An antibody Fv against ribosomal protein bL21

A phenylalanine near the start of the target chain stood out in this site, on a surface of strands and adjoining loops. The target was large ribosomal subunit protein bL21 from an Anaerolineales bacterium, and the binder was an antibody Fv. Every complex was modeled, and every outcome was predicted from those models rather than measured.

The target sequence was: MKFAIVESGGKQYRAVEGTTIDVDRLAHEVGKKFDFERVLLVADGDTVSVGTPTVSVKVSATVVDHIKGPKVLSFKYRPKKRIRVRGGNRAHYTRLKIESIG

The starting Fv was: VH: EVQLQQSGAELVRPGSSVKISCKGSGYISNILAVNWVKQRPGQGLEWIGQIFPLFDFPNYNGKFKGKATLTADKSSSTAYMQLSSLTSEDSAVYFCASITTDLGNIFEFWGQGTSVTVSS VL: DIVLTQSPASLTVSLGQRATISCRASESLLIKGINLLHWYQQKPGQPPKLLIYRASTLQSGIPARFSGSGSRTDFTLTINPVEADDVATYYCQQTLKKPPTFGGGTKLEIK

Predicted structure:
Amino acid sequence: MKFAIVESGGKQYRAVEGTTIDVDRLAHEVGKKFDFERVLLVADGDTVSVGTPTVSVKVSATVVDHIKGPKVLSFKYRPKKRIRVRGGNRAHYTRLKIESIG
Amino acid sequence: EVQLQQSGAELVRPGSSVKISCKGSGYISNILAVNWVKQRPGQGLEWIGQIFPLFDFPNYNGKFKGKATLTADKSSSTAYMQLSSLTSEDSAVYFCASITTDLGNIFEFWGQGTSVTVSS
Amino acid sequence: DIVLTQSPASLTVSLGQRATISCRASESLLIKGINLLHWYQQKPGQPPKLLIYRASTLQSGIPARFSGSGSRTDFTLTINPVEADDVATYYCQQTLKKPPTFGGGTKLEIK
Repeated sequence: MKFAIVESGGKQYRAVEGTTIDVDRLAHEVGKKFDFERVLLVADGDTVSVGTPTVSVKVSATVVDHIKGPKVLSFKYRPKKRIRVRGGNRAHYTRLKIESIG
Repeated sequence: EVQLQQSGAELVRPGSSVKISCKGSGYISNILAVNWVKQRPGQGLEWIGQIFPLFDFPNYNGKFKGKATLTADKSSSTAYMQLSSLTSEDSAVYFCASITTDLGNIFEFWGQGTSVTVSS
Repeated sequence: DIVLTQSPASLTVSLGQRATISCRASESLLIKGINLLHWYQQKPGQPPKLLIYRASTLQSGIPARFSGSGSRTDFTLTINPVEADDVATYYCQQTLKKPPTFGGGTKLEIK
């Protein structure tokens, strides 16, 4: 199986042609096709090319959607008023379809 | 800075197995792989293989396939190497060494080493 | 496998002098303008320590008296001036082809 490790937003992801990955939110519009700036390695069967720091193999992706992760609750208890203040935070992701490796 | 702490010295019998650990601490978020290197007394360095912990993907030197098994536990930031069917040829100091996304395939940080002694 | 041949196997120099260590590869280590040859220092009872990567780039925290040069198959580590702290064994390493391989080492001693 052929795959690449790509970097986005300081994090690493496994890219396999025809699959999707969810990366930290990117500024690209839905439908935008782009190449990953940093490809850290490519594996194809027993052949592994590890970059120093990157390999010259191109990995292309298309923005499929912008999504939010699960809501993470935060709150402050206010004993004087006996109320619970509920706040929510959600991580923002961009869903990418991996179009090609190399 | 990344620090790698290995498990302690091992005295083991021929035919048995041993499992060595390599725990990362410090700024470990950009560690891409952990490599394992063998050094026999008074001799040079020999690469055993590497594991990419985030992807649970080992890559072996063919010479060590069947001898070494590389695994990782992401939750504890620990890589492992198991050596099987031990013989006196396996008596050595074993090092782990990490590579980062910054430099790539360059062994930037090293553990202190684990001595394995196989004796009858 | 790529064979790295270091010379000399042992080197004795006076404090303050220049030490020169050679590493010769069985095939070129140059790819796309980059030489994948690295240098490590190992003191007794310690792990190797990265000194120089990609033939000539000094690792952060390493004194400037260490330098690397060479290309393709012939590489040199230079220590100038040599200090007492430099007593160690020095290894070259290639990472061009699997398996990564190391030279046989050069032991540096002070007169």

Numbering ran sequentially along each chain. Residues marked VH or VL belonged to the antibody, and all others to the target. Each variant was made from and compared with the best design so far, the parent sequence.

We began in CDR-H3 with VH p.Thr101Val. The threonine lay against target Gln12 and Leu40, and its backbone hydrogen-bonded to Arg38. Computed binding went up, and the mutation was carried forward. Valine kept all these contacts, so exchanging a hydroxyl for a methyl probably gave Leu40 a more suitable, nonpolar neighbor of similar shape.

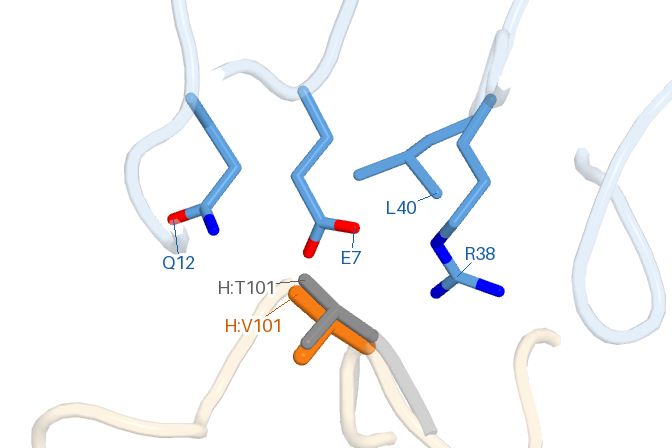
VH p.Thr101Val is shown with the old side chain gray, the new one orange, and target Glu7, Gln12, Arg38 and Leu40 blue. Only one of the repeated predictions is pictured each time, with dashes for its possible hydrogen bonds; the description keeps to bonds found in a majority of the models.

In CDR-H2, VH p.Phe57Tyr added a hydroxyl to a ring that rested on target Phe3, Ala43 and Val48. This was predicted to be strongly deleterious. Tyrosine hydrogen-bonded to the Gly45 backbone but left Val48, which VH Phe52 now touched. Accommodating the hydroxyl may have pulled the ring from its hydrophobic seat.

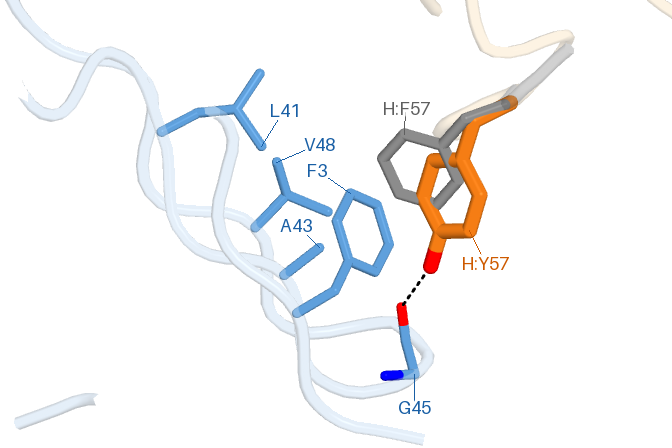
VH p.Phe57Tyr is shown with target Phe3, Ala43, Gly45 and Val48.

VH p.Phe55Glu replaced a CDR-H2 residue that touched target Ile5, Gln12, Tyr13 and Arg14 and hydrogen-bonded through its backbone to Arg14. Computed binding fell sharply. The variant could not be placed reliably, so a cost for burying charge near Ile5 remained a guess.

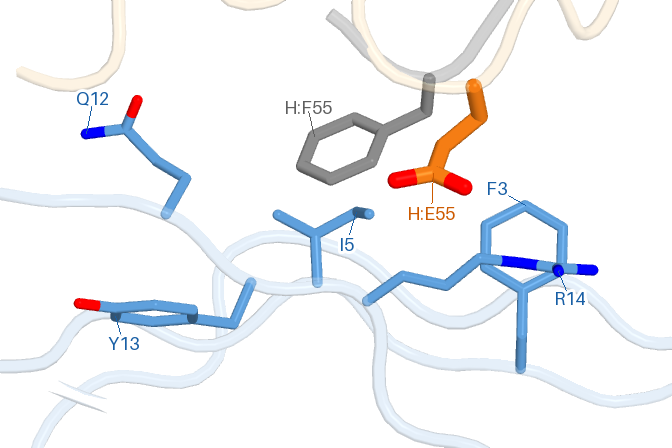
VH p.Phe55Glu is shown with target Ile5, Gln12, Tyr13 and Arg14.

In the same loop, VH p.Phe52Met put a flexible chain where a ring met target Leu41 and Val50. The prediction was strongly deleterious. Methionine kept Leu41 and reached Phe3 but lost Val50, suggesting that the broad ring covered this patch better.

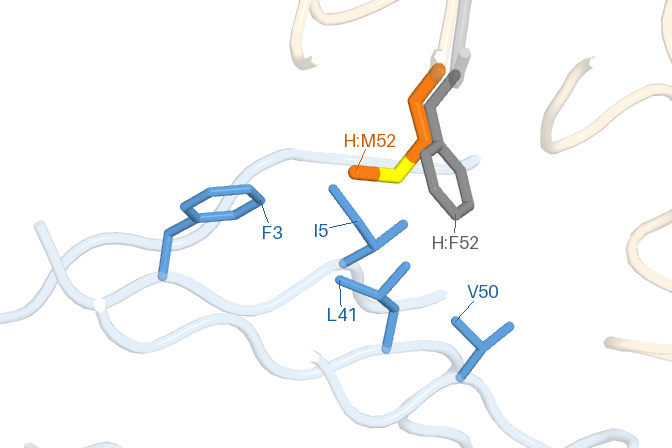
VH p.Phe52Met is shown with target Phe3, Leu41 and Val50.

VH p.Phe55Tyr extended the ring lying across target Ile5 and Gln12 through Arg14. Computed binding went far down. Tyrosine retained Ile5 and Arg14 and hydrogen-bonded to Gln12, but lost the Tyr13 contact and the backbone bond to Arg14. A bond from VL Lys98 to the Asp46 backbone also disappeared. The hydroxyl perhaps forced an awkward fit.

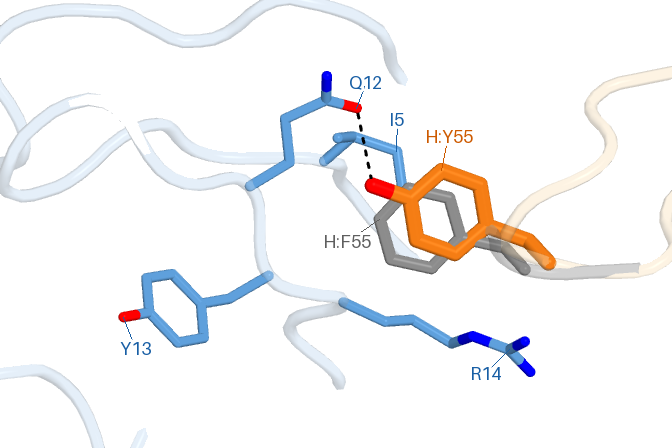
VH p.Phe55Tyr is shown with target Ile5, Gln12, Tyr13 and Arg14.

VH p.Phe55Asn exchanged that same ring for a small amide. It was predicted to be highly deleterious. Asparagine touched target Phe3 and Arg14, leaving Ile5 to VH Leu32 and VH Leu54. A polar group was probably a poor match for the hydrocarbon surface of Phe3 and Ile5.

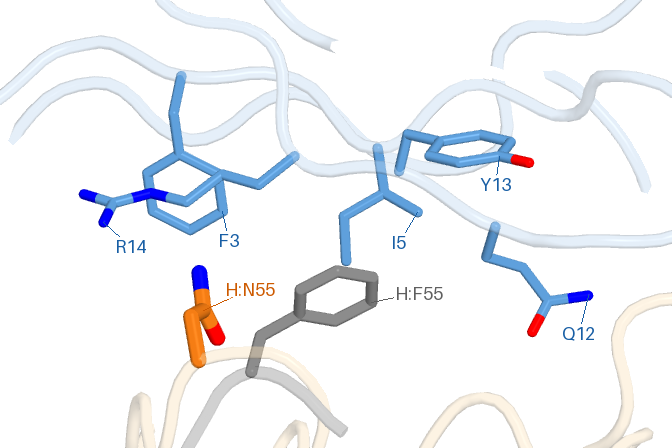
VH p.Phe55Asn is shown with target Phe3, Ile5 and Arg14.

VH p.Phe55Val put a short, branched side chain in place of the ring over target Ile5, Gln12, Tyr13 and Arg14. The mutation was predicted to be beneficial and joined VH Val101 in the parent sequence. Valine nestled against Phe3, Ile5 and Arg14, while VH Leu32 gained Ile5 and VH Leu54 gained Ile5 and Tyr13. A compact nonpolar residue apparently let its neighbors close in, outweighing the lost hydrogen bonds to Arg14 and from VL Lys98 to Asp46.

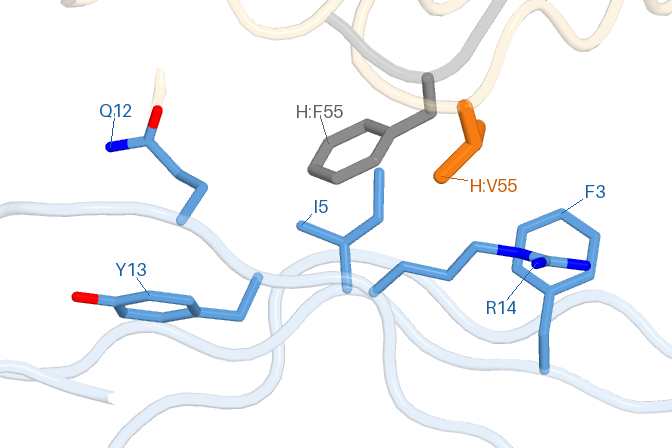
VH p.Phe55Val is shown with target Phe3, Ile5, Tyr13 and Arg14.

Back in CDR-H3, VH p.Gly104Ala added a methyl where glycine only grazed target Gly51, Thr52 and Pro53. Computed binding dropped steeply. Alanine made little contact, and VH Asn105 traded its backbone bond with Gly51 for a bond to the Val50 backbone. VH Leu32 also lost Leu40, and VL Arg54 its bond to Thr52, suggesting that the methyl displaced the surrounding loops.

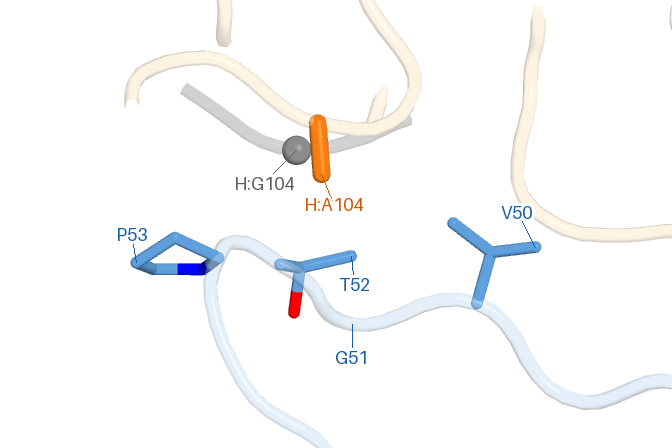
VH p.Gly104Ala is shown with target Val50, Gly51, Thr52 and Pro53.

VH p.Gly104Leu placed a larger side chain at that lightly touching position. This was predicted to be deleterious. Leucine reached target Leu40 and Gly51, and VL gained contacts with Pro53, but the backbone bond between VH Asn105 and Gly51 was again lost. The added packing may have partly repaid the cost of removing glycine.

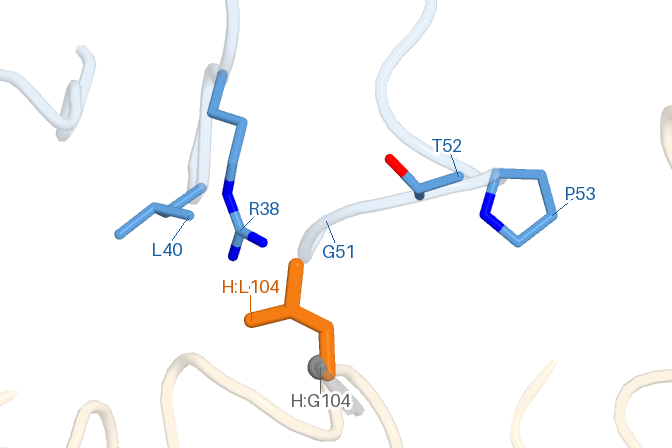
VH p.Gly104Leu is shown with target Leu40, Gly51, Thr52 and Pro53.

Next door, VH p.Leu103Tyr changed a residue that merely brushed target Thr52 and Pro53. Computed binding went down. Tyrosine brushed the same pair, so the contacts did not explain the decline.

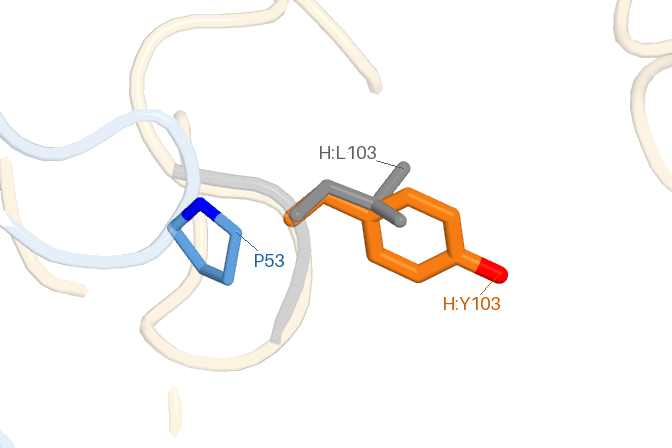
VH p.Leu103Tyr is shown with target Pro53.

In CDR-H1, VH p.Leu32Arg replaced a leucine that bridged target Ile5 and Leu40. A large fall in computed binding followed. No dependable arrangement of the complex emerged, though a long, charged side chain plausibly fitted badly between two hydrophobic residues.

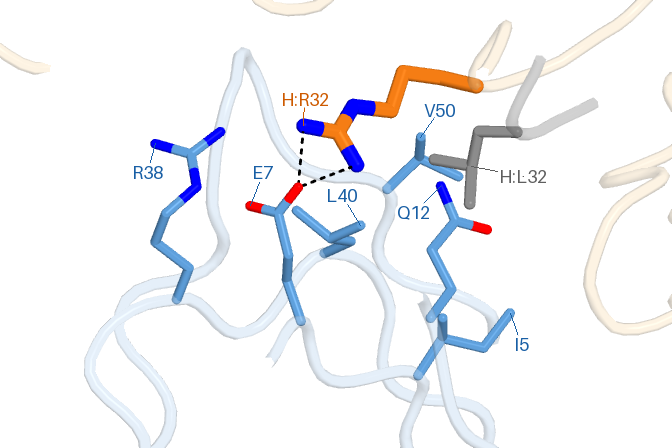
VH p.Leu32Arg is shown with target Ile5, Glu7, Arg38 and Leu40.

VH p.Val55Ser introduced a small hydroxyl-bearing residue where valine met target Phe3, Ile5 and Arg14. The predicted effect was strongly deleterious. Serine kept Phe3 and Arg14 but missed Ile5, as asparagine had, which again suggested a need for nonpolar contact here.

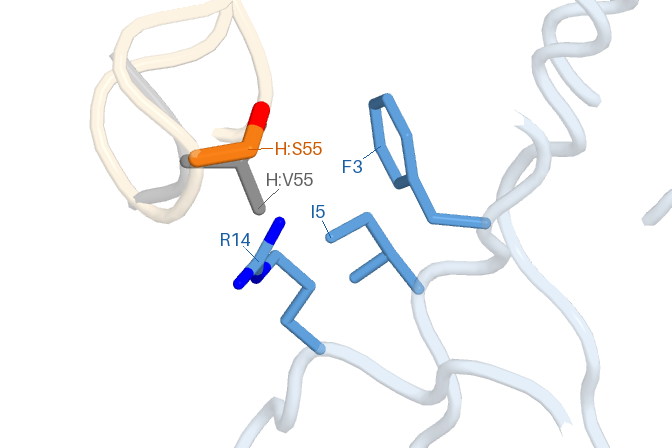
VH p.Val55Ser is shown with target Phe3, Ile5 and Arg14.

VH p.Val55Met offered the valine's three partners a longer nonpolar chain. Computed binding went down sharply. Methionine still touched target Phe3, Ile5 and Arg14, so the contacts alone gave no explanation. Its length and flexibility may have been costly, since a mobile chain gives up more freedom on binding.

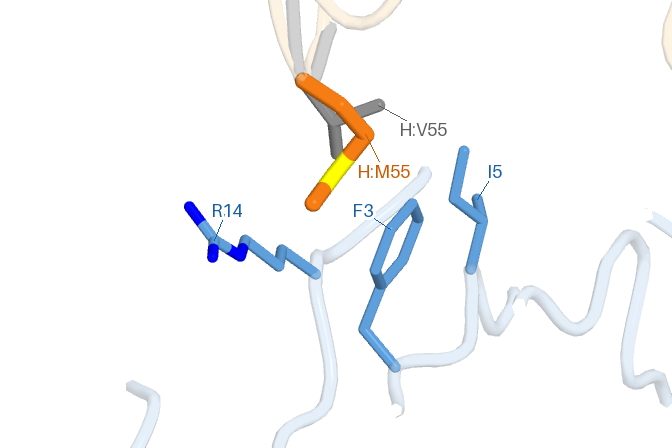
VH p.Val55Met is shown with target Phe3, Ile5 and Arg14.

VH p.Leu54Val shortened a CDR-H2 side chain lying on target Ile5, Gln12 and Tyr13. It was predicted to be neutral and was not carried forward. Valine gave up Ile5, but VH Phe52 picked it up and the VH Ile31 backbone bonded to Gln12, which possibly compensated.

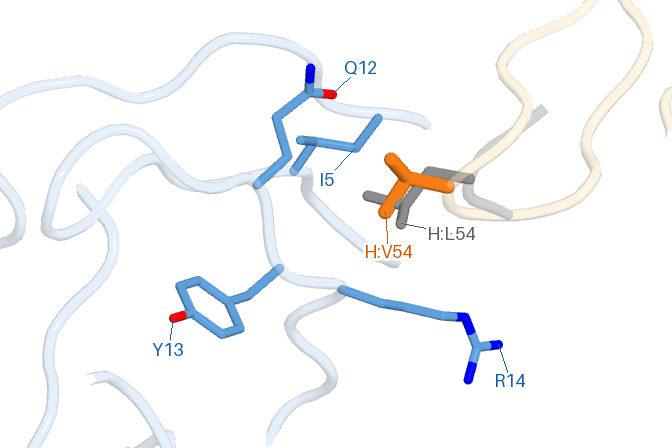
VH p.Leu54Val is shown with target Ile5, Gln12 and Tyr13.

In CDR-L2, VL p.Arg54Gln replaced an arginine that hydrogen-bonded to the backbone of target Thr52. Computed binding stayed about level, and the parent sequence kept arginine. Glutamine made the same bond, so the positive charge appeared dispensable.

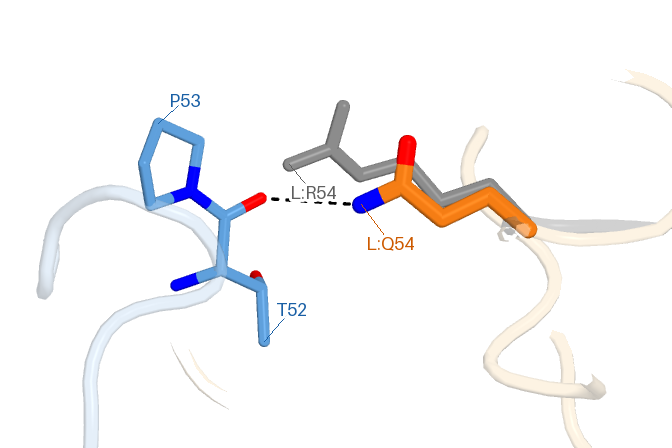
VL p.Arg54Gln is shown with target Thr52 and Pro53.

VH p.Phe52Leu changed a ring that by now spanned target Leu41, Val48 and Val50. The prediction was deleterious. Leucine touched Phe3 and Leu41, while VH Val55 lost Ile5 and VH Phe57 lost Ala43 and Val48. The ring seemed to have supported its neighbors' packing as well as its own.

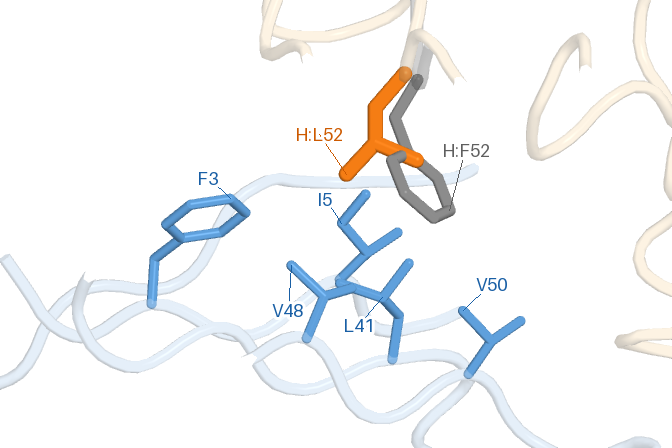
VH p.Phe52Leu is shown with target Phe3, Leu41, Val48 and Val50.

VH p.Asn59Lys lengthened a CDR-H2 residue resting against target Val48 and gave it a charge. Computed binding declined greatly. Lysine kept Val48 and added a hydrogen bond to the Asp46 backbone, so no lost contact accounted for the result. Stripping water from its charge may have cost more than the bond returned.

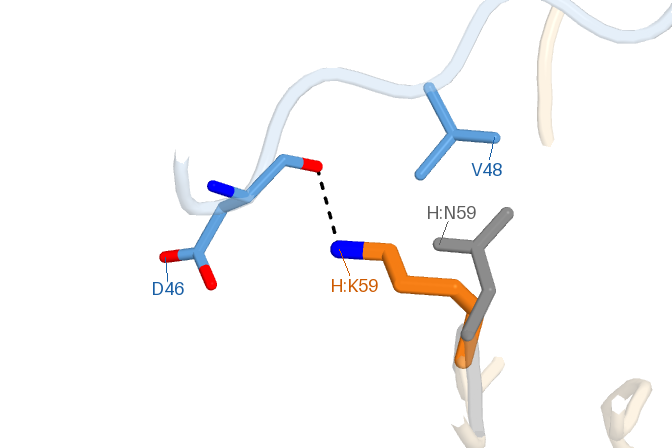
VH p.Asn59Lys is shown with target Asp46 and Val48.

VH p.Phe52Thr substituted a small polar residue for the ring on target Leu41, Val48 and Val50. It was predicted to be deleterious. Threonine scarcely reached Ile5 and Leu41, and VH Val55 lost Ile5. Like methionine and leucine, it probably could not cover the surface that phenylalanine had.

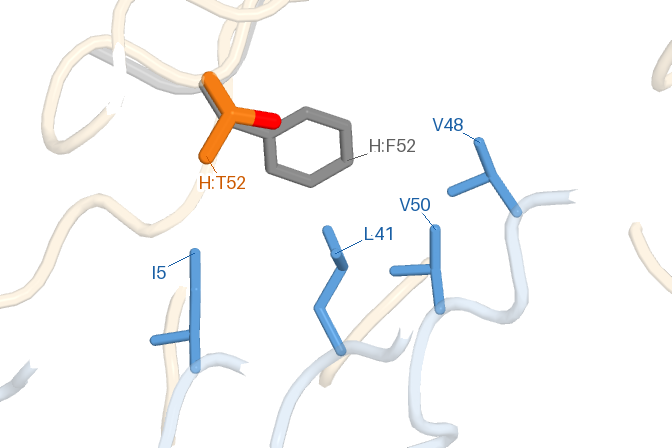
VH p.Phe52Thr is shown with target Ile5, Leu41, Val48 and Val50.

The best design overall carried VH p.Thr101Val and VH p.Phe55Val. Its computed binding was far above that of the starting Fv, and its interface was modeled with confidence.

Its sequence was: VH: EVQLQQSGAELVRPGSSVKISCKGSGYISNILAVNWVKQRPGQGLEWIGQIFPLVDFPNYNGKFKGKATLTADKSSSTAYMQLSSLTSEDSAVYFCASITVDLGNIFEFWGQGTSVTVSS VL: DIVLTQSPASLTVSLGQRATISCRASESLLIKGINLLHWYQQKPGQPPKLLIYRASTLQSGIPARFSGSGSRTDFTLTINPVEADDVATYYCQQTLKKPPTFGGGTKLEIK

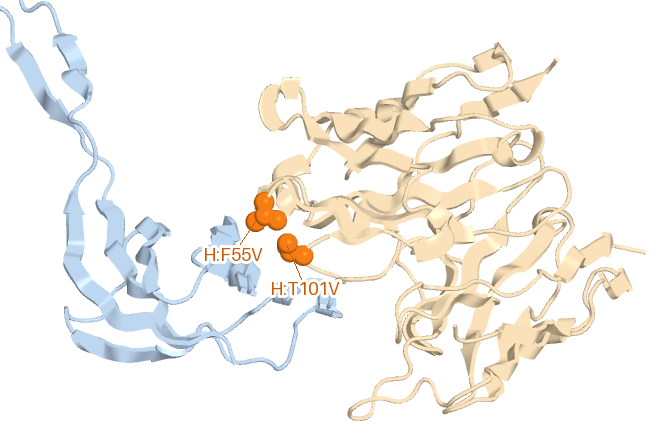
The whole final complex is shown with the target pale blue, the binder pale orange, and the side chains of VH Val55 and VH Val101 as orange spheres.

For this target, the predictions favored closely fitted nonpolar side chains on the strands, supplied mainly by CDR-H2. They preferred phenylalanine at VH 52, over Leu41, Val48 and Val50, and at VH 57, over Phe3, Ala43 and Val48. Compact valines suited VH 55, against Phe3, Ile5 and Arg14, and VH 101, beside Leu40, while VH Leu32 bridged Ile5 and Leu40. At the target loop, they favored keeping VH Leu103 and VH Gly104, the latter probably preserving the backbone bond from VH Asn105 to Gly51. VH 54 tolerated a smaller hydrophobic residue, and VL 54 an uncharged hydrogen-bond donor.

The predictions argued against arginine at VH 32, lysine in place of VH Asn59, polar or long flexible side chains at VH 55, and tyrosine at VH 55 or VH 57. On these strands, they favored a snug hydrophobic fit over an added side-chain hydrogen bond.